Mutational analysis of a minibinder against an Achromobacter TlpA protein

The target is a TlpA disulfide reductase family protein from Achromobacter.

Target sequence: MRRLPWTCLALCAATAIASAQPRPVSRPPAGQAWDFSLPALDGGRFVRLASLEGPVLVNFWSRDCPPCVTELPRLQRFADAHPAWTVLLVSTDAPAAATEFARRHDVRLPVLRPGGNVVALMRAAGNRGGALPLTVATR

Starting minibinder sequence: RERMVFQPDGDELTAALRPDPSAPPLLRLRARRDPETGRISFEIVERSPALSPESLEAAKSLFVAYVPIRFGGDISPSDFSQ

Structure prediction before any mutation:
Amino acid sequence: MRRLPWTCLALCAATAIASAQPRPVSRPPAGQAWDFSLPALDGGRFVRLASLEGPVLVNFWSRDCPPCVTELPRLQRFADAHPAWTVLLVSTDAPAAATEFARRHDVRLPVLRPGGNVVALMRAAGNRGGALPLTVATR
Amino acid sequence: RERMVFQPDGDELTAALRPDPSAPPLLRLRARRDPETGRISFEIVERSPALSPESLEAAKSLFVAYVPIRFGGDISPSDFSQ
Repeated sequence: MRRLPWTCLALCAATAIASAQPRPVSRPPAGQAWDFSLPALDGGRFVRLASLEGPVLVNFWSRDCPPCVTELPRLQRFADAHPAWTVLLVSTDAPAAATEFARRHDVRLPVLRPGGNVVALMRAAGNRGGALPLTVATR
Repeated sequence: RERMVFQPDGDELTAALRPDPSAPPLLRLRARRDPETGRISFEIVERSPALSPESLEAAKSLFVAYVPIRFGGDISPSDFSQ
């Protein structure tokens, strides 16, 4: 009672919803730990963050940053009260200016020179605005 | 290495703990200074379930220890309130 009609092989047309969604803005690629190797202002000795044992506090400062300057003696008190912590100051000033300022203000903590581009180092830490002061703790 | 970044903004201080620079935070903390009384209040803004209790307590202790660096040594922080 049923005749089978001629069957055309019909490929199912996939409903191609062309979704031209813009790609989400992605974060920079993962897998780059925040690290540095910077010379101390007092000589040619380099300090590499990844080579330090125990917890480290890294403070980025400038002599032209009043909140930074206010924090310096408080950072020294923190280091005195927490001897297991290594506290490092990274100046954004020219080396001669940072050296004279540190001497005049009796800065006893290690002061490091930022090398090439300190703004890039601060941004890699997560400071996208480049604002000072910036403090980073690692363990 | 875990990394905690402190971000000051006037009478507010925030911190974010990340396992690496590009990862979502495991912890976000906030401190607010009352401009009239100088009292500091503390808040856990967000916490990942992946954060161990030991890492949480260490991060809270560091954040509390940092507050005097930012706001001065004569400010007495209170415990984290939730």

All structures and outcomes described here are computational predictions, and none has been measured in the laboratory.

1. The first variant is Arg1→Leu + Ile69→Tyr. At the binder's N-terminus, Arg1 hydrogen-bonds to target Leu52, Gly54 and Thr138, while helical Ile69 nestles among target Glu71, Arg74, Leu75 and Phe78. The pair is predicted to destabilize the complex severely and is discarded. Leu1 touches only target Arg139, Tyr69 lies against target Arg77, Phe78 and His82, and the binder shifts position. The ring may be too large for the isoleucine's site, although the lost N-terminal bonds could also contribute.

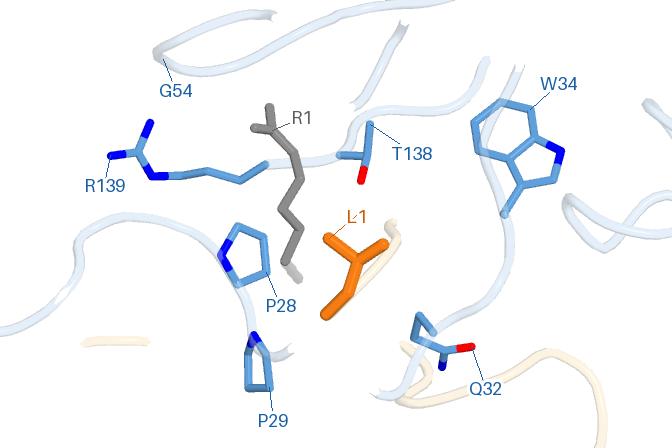
Arg1→Leu near target Gly54, Thr138 and Arg139, with the old side chain in gray, the new one in orange and target residues in blue. The close-ups each come from a single predicted structure, whose polar contacts are dashed; some don't hold up in repeat predictions, and the text doesn't count them.

2. Leu62→Ile + Tyr66→Thr alters the binder's helix, where Leu62 rests on target Trp85 and Tyr66 both packs against and hydrogen-bonds to target Thr135. Predicted affinity is essentially unchanged, so the starting design remains the parent. Ile62 still meets Trp85, and Thr66 exchanges Thr135 for target Phe78. New contacts elsewhere, including a salt bridge from binder Glu2 to target Arg139, may offset the loss of the ring.

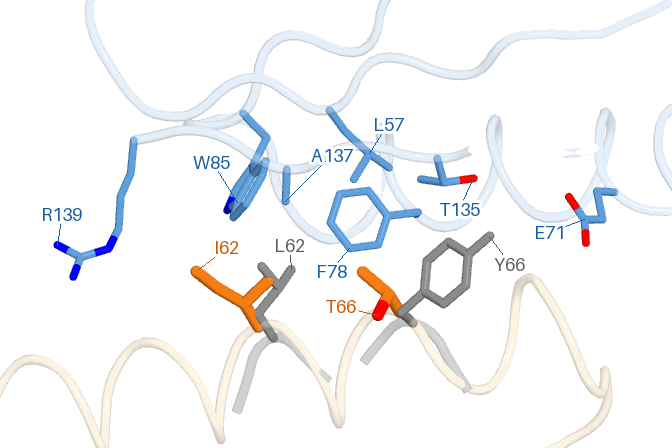
Leu62→Ile + Tyr66→Thr with target Phe78, Trp85 and Thr135.

3. Gln7→Val + Ser22→His replaces a residue of the binder's first strand that grazes target Gly126 and a loop residue with no lasting target contact. The variant is predicted to bind worse and is set aside. Neither new side chain engages the target consistently, so the contacts leave the decline unexplained.

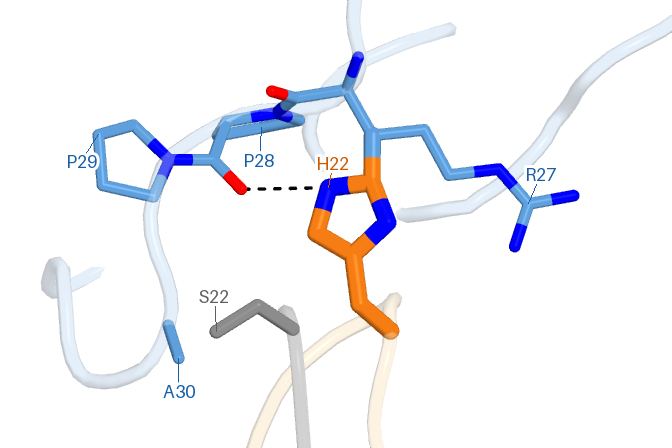
Ser22→His with target Arg27, Pro28, Pro29 and Ala30.

4. In Arg3→Ile + Asp20→Arg, the outgoing Arg3 lies in the first strand, against target Trp34 and Val136, and hydrogen-bonds to the backbone of target Ala125. Asp20, in a loop, has no regular partner on the target. Predicted affinity is higher, and this variant becomes the parent. Ile3 retains Trp34 and Val136, binder Val5 gains Ala125, and Arg20 merely brushes target Gly31 and Gln32. A branched hydrocarbon plausibly suits this nonpolar patch better than a charged group, though the two mutations are not separated.

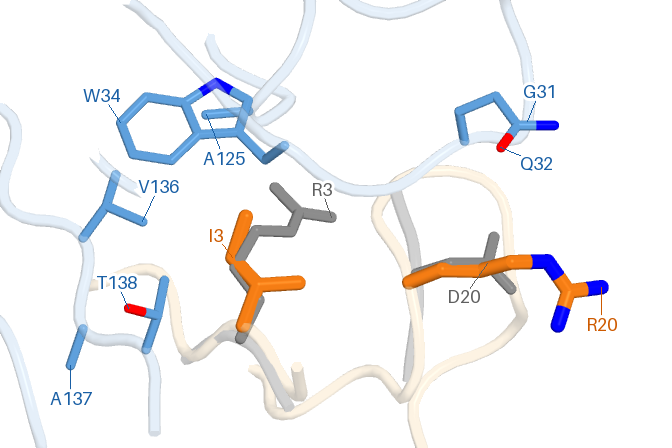
Arg3→Ile + Asp20→Arg with target Gly31, Gln32, Trp34, Ala125 and Val136.

5. Glu2→Lys + Ser41→Arg changes an N-terminal residue that skims target Ala137, Thr138 and Arg139, and a fourth-strand residue without persistent target contact. The combination is predicted to stabilize the complex and is carried forward as the new parent. Neither replacement adds a direct contact. Instead, binder Arg1 gains a hydrogen bond to the Arg139 backbone, while binder Gln7 hydrogen-bonds to target Asn127 and packs on target Leu134. The benefit may therefore be indirect, through better seating of the first strand.

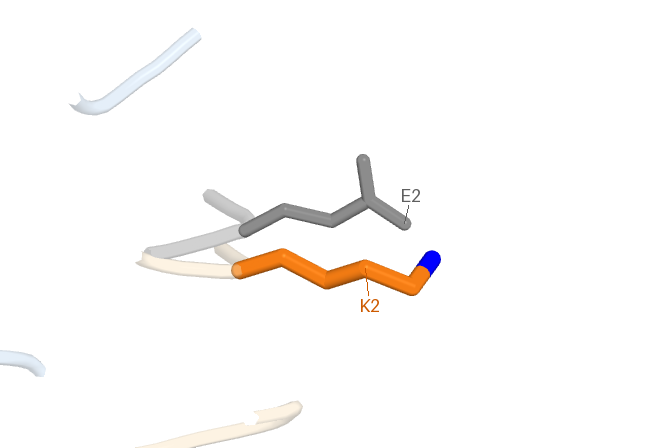
Glu2→Lys, with no target residue near enough to be drawn.

6. Ile3→Arg + Gln7→Glu acts on the first strand, where Ile3 now contacts target Trp34, Ala125, Val136 and Thr138, and Gln7 engages target Asn127 and Leu134. This variant comes out far behind in the prediction and is dropped. Arg3 no longer packs on Ala125, nor does binder Val5, and Glu7 keeps only glancing contacts. The result is consistent with a nonpolar preference at position 3, but glutamate also lacks glutamine's side-chain hydrogen-bond donor, and either change could be costly.

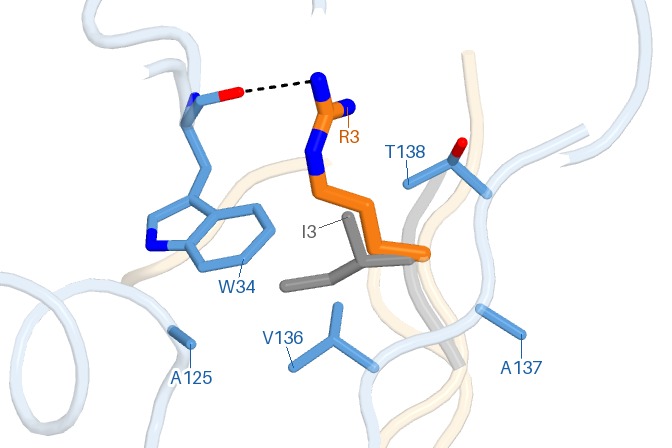
Ile3→Arg with target Trp34, Ala125, Val136 and Thr138.

7. Met4→Leu + Pro8→Ala also lies in the first strand. Met4 pairs with target Ala137 through a backbone hydrogen bond, and Pro8 leans on target Pro133. The mutations are predicted to be tolerated, without a gain that would displace the parent. Leu4 preserves the bond, as expected of an interaction made by the main chain. Ala8 only grazes Pro133, suggesting that the proline's packing adds little.

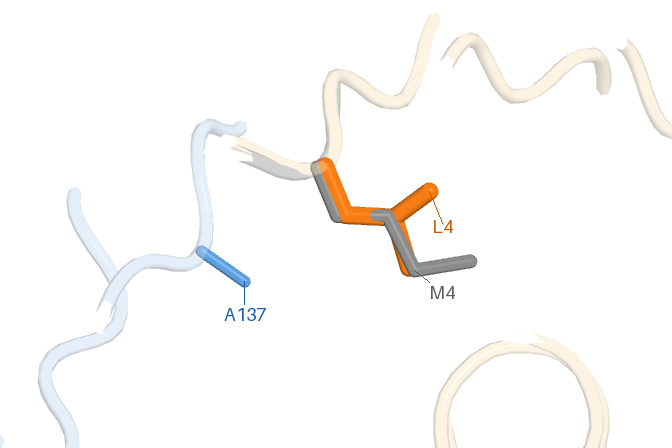
Met4→Leu beside target Ala137.

8. Arg1→Thr + Leu62→Gly removes the arginine that hydrogen-bonds to the backbones of target Gly54 and Arg139, along with the helical leucine on target Trp85. Predicted affinity is lower, and the parent stands. Thr1 scarcely reaches target Thr138 and Arg139, and Gly62 loses contact altogether. Glycine offers no side chain to cover the tryptophan and tends to weaken helices, which makes it a likely contributor.

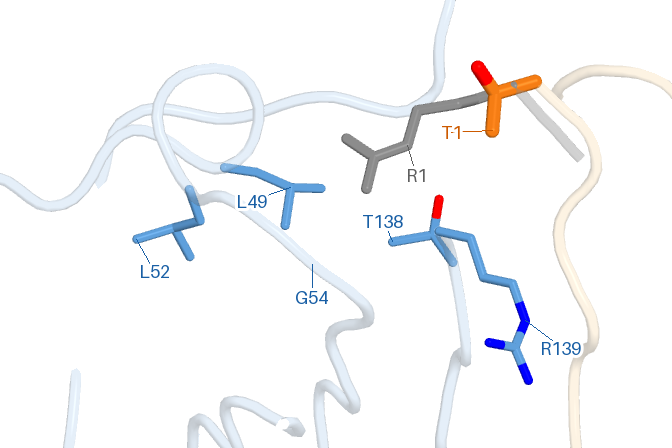
Arg1→Thr with target Gly54, Thr138 and Arg139.

9. Arg1→Leu + Pro8→Asn again replaces the arginine bonded to target Gly54 and Arg139, this time with the strand proline that touches target Pro133. The variant comes out level in the prediction and is not adopted. Leu1 packs on Arg139 without the hydrogen bonds, and Asn8 maintains contact with Pro133. Those bonds thus appear dispensable, which points toward Tyr69 in variant 1 and Gly62 in variant 8, although variant 1 has a different parent and variant 8 a different residue at position 1.

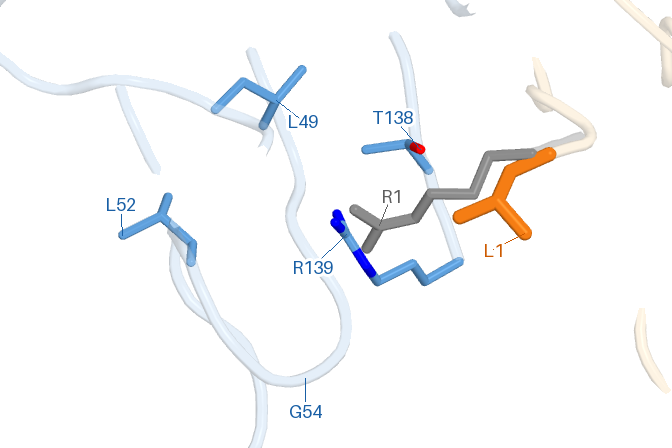
Arg1→Leu with target Leu52, Gly54 and Arg139.

10. Ile3→Val + Leu62→Ile makes conservative changes to the strand residue on target Trp34, Ala125, Val136 and Thr138 and the helix residue on target Trp85. Together they are predicted to be damaging, and neither is kept. Ile62 holds Trp85, but Val3 no longer reaches Ala125, and binder Gln7 loses target Asn127 and Leu134. Since Ile62 is accepted in variant 2, albeit on the earlier parent, valine may be too small to fill its site.

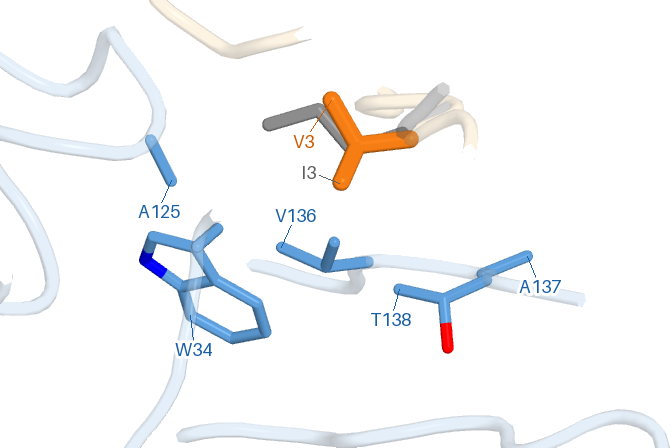
Ile3→Val with target Trp34, Ala125, Val136 and Thr138.

11. Ile3→Leu + Tyr66→Val exchanges the isoleucine on the target's Trp34 patch for an isomer and removes the helical tyrosine that contacts target Leu57 and Thr135. The design is predicted to bind about as well as the parent, which is retained. Leu3 keeps target Trp34 and Val136 but gives up target Ala125 and Thr138, while Val66 lightly touches Leu57 and target Phe78. Nonpolar bulk at position 3 may therefore matter more than the Ala125 contact itself, and Tyr66 again seems replaceable.

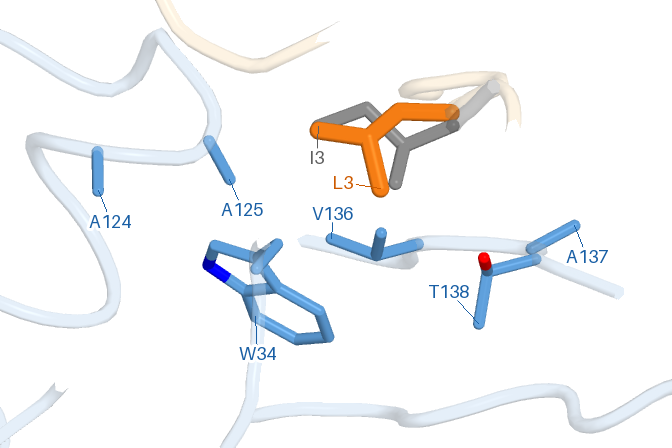
Ile3→Leu with target Trp34, Ala125, Val136 and Thr138.

12. Pro8→Ala + Ile40→Val shortens the residue on target Pro133 and a fourth-strand residue that has no sustained contact with the target. The pair is predicted to destabilize the complex and is rejected. Neither replacement holds a target contact, and binder Ile3 and Gln7 lose target Ala125 and Asn127, respectively. Ala8 is tolerated in variant 7, so Val40 may disturb the binder's own packing, though the contacts cannot establish this.

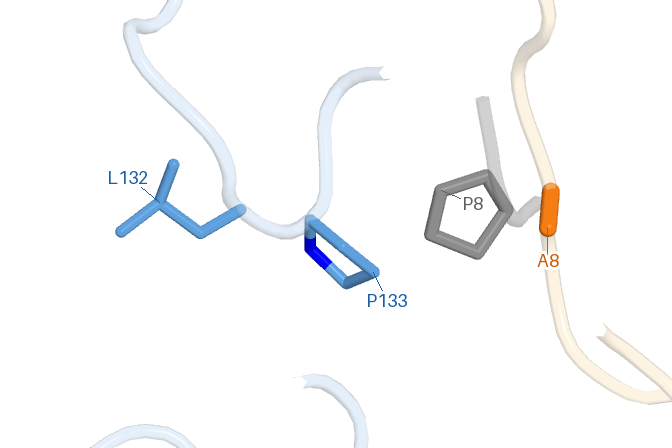
Pro8→Ala with target Leu132 and Pro133.

13. Phe6→Leu + Gly72→Leu replaces a first-strand residue that packs on target Thr135 and pairs with its backbone, and a loop glycine at the fringe of target Arg74. Predicted affinity falls, leaving the parent in place. Leu6 keeps both interactions and Leu72 adds packing on Arg74, but binder Ile3 loses target Ala125 and binder Ser22 loses its backbone bond to target Ala124. Removing either the aromatic ring or the glycine's flexibility could subtly reshape the binder.

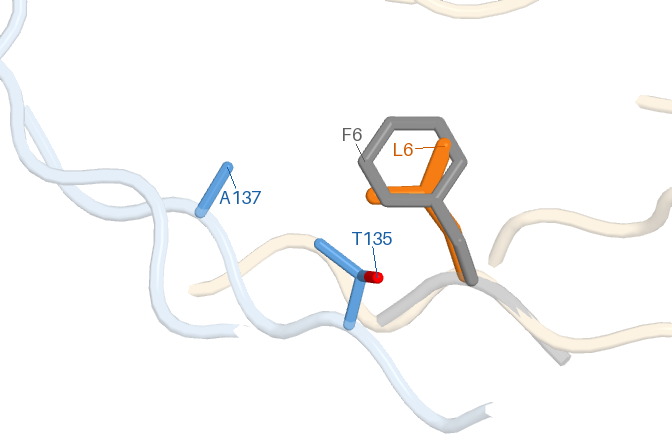
Phe6→Leu with target Thr135 and Ala137.

14. Tyr66→Phe + Ile69→Val trims two helix residues. Tyr66 packs on target Leu57 and Thr135 and hydrogen-bonds to the latter, while Ile69 sits among target Glu71, Arg74, Leu75 and Phe78. The changes are predicted to be tolerated but bring no advantage, so the parent is unchanged. Both replacements preserve the packing, although the Thr135 bond disappears, as does the bond from binder Gln7 to target Asn127. Neither bond seems essential, and position 69 appears to accept a smaller aliphatic residue.

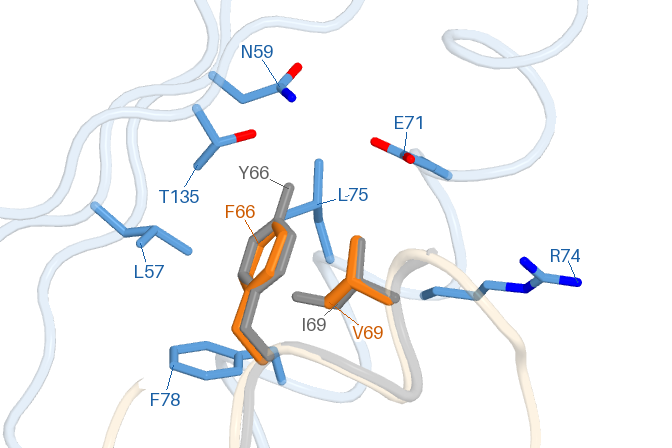
Tyr66→Phe + Ile69→Val with target Leu57, Glu71, Arg74, Leu75, Phe78 and Thr135.

15. Phe6→Glu + Pro8→Leu alters the strand residues lying on target Thr135 and Pro133, respectively. This variant is predicted to bind much worse and is discarded. Glu6 keeps the backbone bond to Thr135 but not the packing, and Leu8 finds no stable partner. A new salt bridge from binder Arg70 to target Glu71 does not compensate. Because position 8 can accept alanine or asparagine, a charge in place of the phenylalanine ring is the likelier cause.

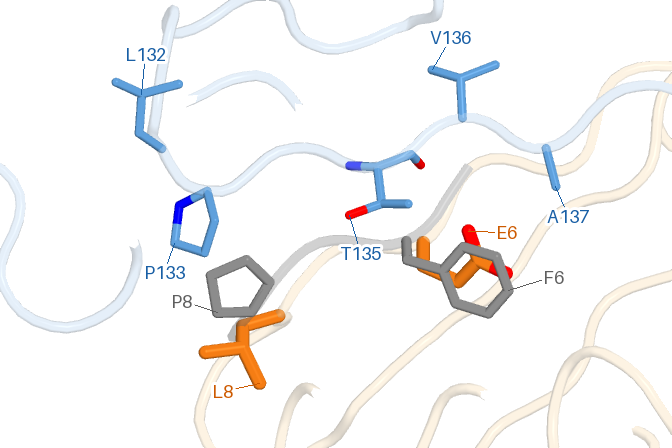
Phe6→Glu + Pro8→Leu with target Pro133, Thr135 and Ala137.

16. Arg18→Lys + Leu62→Met changes a second-strand residue that brushes target Ala125 and Gly126, and the helical leucine on target Trp85. It comes out behind in the prediction and is not kept. Lys18 hydrogen-bonds to the Ala125 backbone, and Met62 reaches target Ala137 as well as Trp85. However, binder Ile3, Pro21 and Ser22 lose target Ala125, Gln32 and Ala124, respectively, so the new contacts may come at the expense of the existing fit.

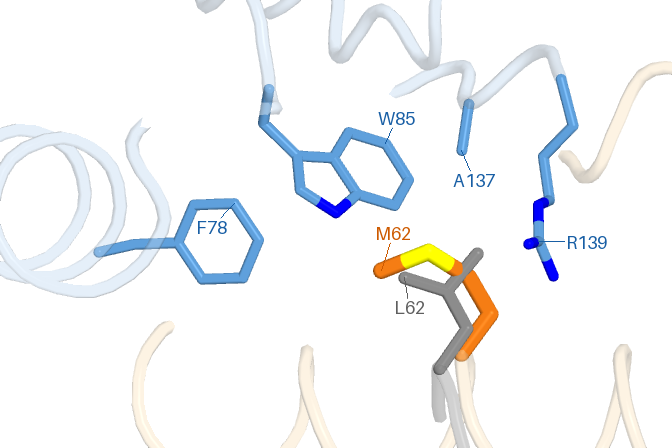
Leu62→Met with target Phe78, Trp85 and Ala137.

The best design overall is variant 5, which carries Glu2→Lys + Arg3→Ile + Asp20→Arg + Ser41→Arg. It is predicted to bind far better than the starting design, and its interface is modelled with confidence.

Final sequence: RKIMVFQPDGDELTAALRPRPSAPPLLRLRARRDPETGRIRFEIVERSPALSPESLEAAKSLFVAYVPIRFGGDISPSDFSQ

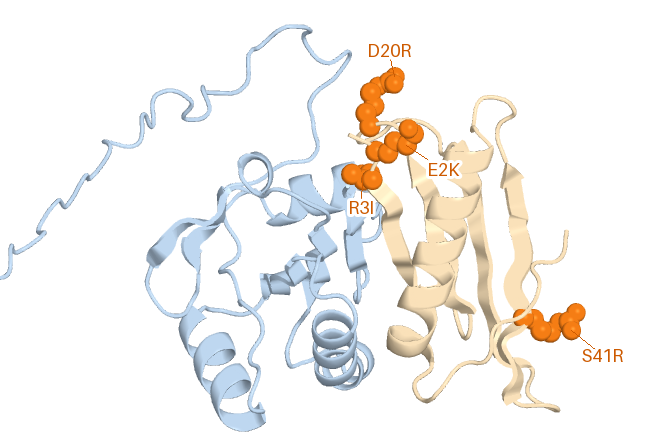
The final complex, with the target in pale blue, the binder in pale orange and the side chains that differ from the start as orange spheres.

The predictions favor a binder whose first strand pairs with target Thr135 and Ala137 through the backbones of residues 6 and 4. Along this strand, they favor isoleucine or leucine at position 3 against target Trp34 and Val136, with Val5 alongside, phenylalanine at position 6 and glutamine at position 7. The binder's Pro21 and Ser22 add a loop contact around target Ala124. In the helix, they favor leucine, or possibly isoleucine, at position 62 on target Trp85, and isoleucine or valine at position 69 beside target Leu75 and Phe78. Positions 1, 4, 8 and 66 appear more permissive, and the positive residues at 2, 20 and 41 accompany predicted gains without firm contacts of their own.

Because every mutation is made in a pair, these preferences remain inferences. The predictions argue most strongly against charge at positions 3 and 6 and a bulky ring at 69, and also against shrinking position 3 or stripping the side chain from 62. Overall, they favor well-fitted nonpolar side chains along the paired strand and the helix over additional peripheral hydrogen bonds.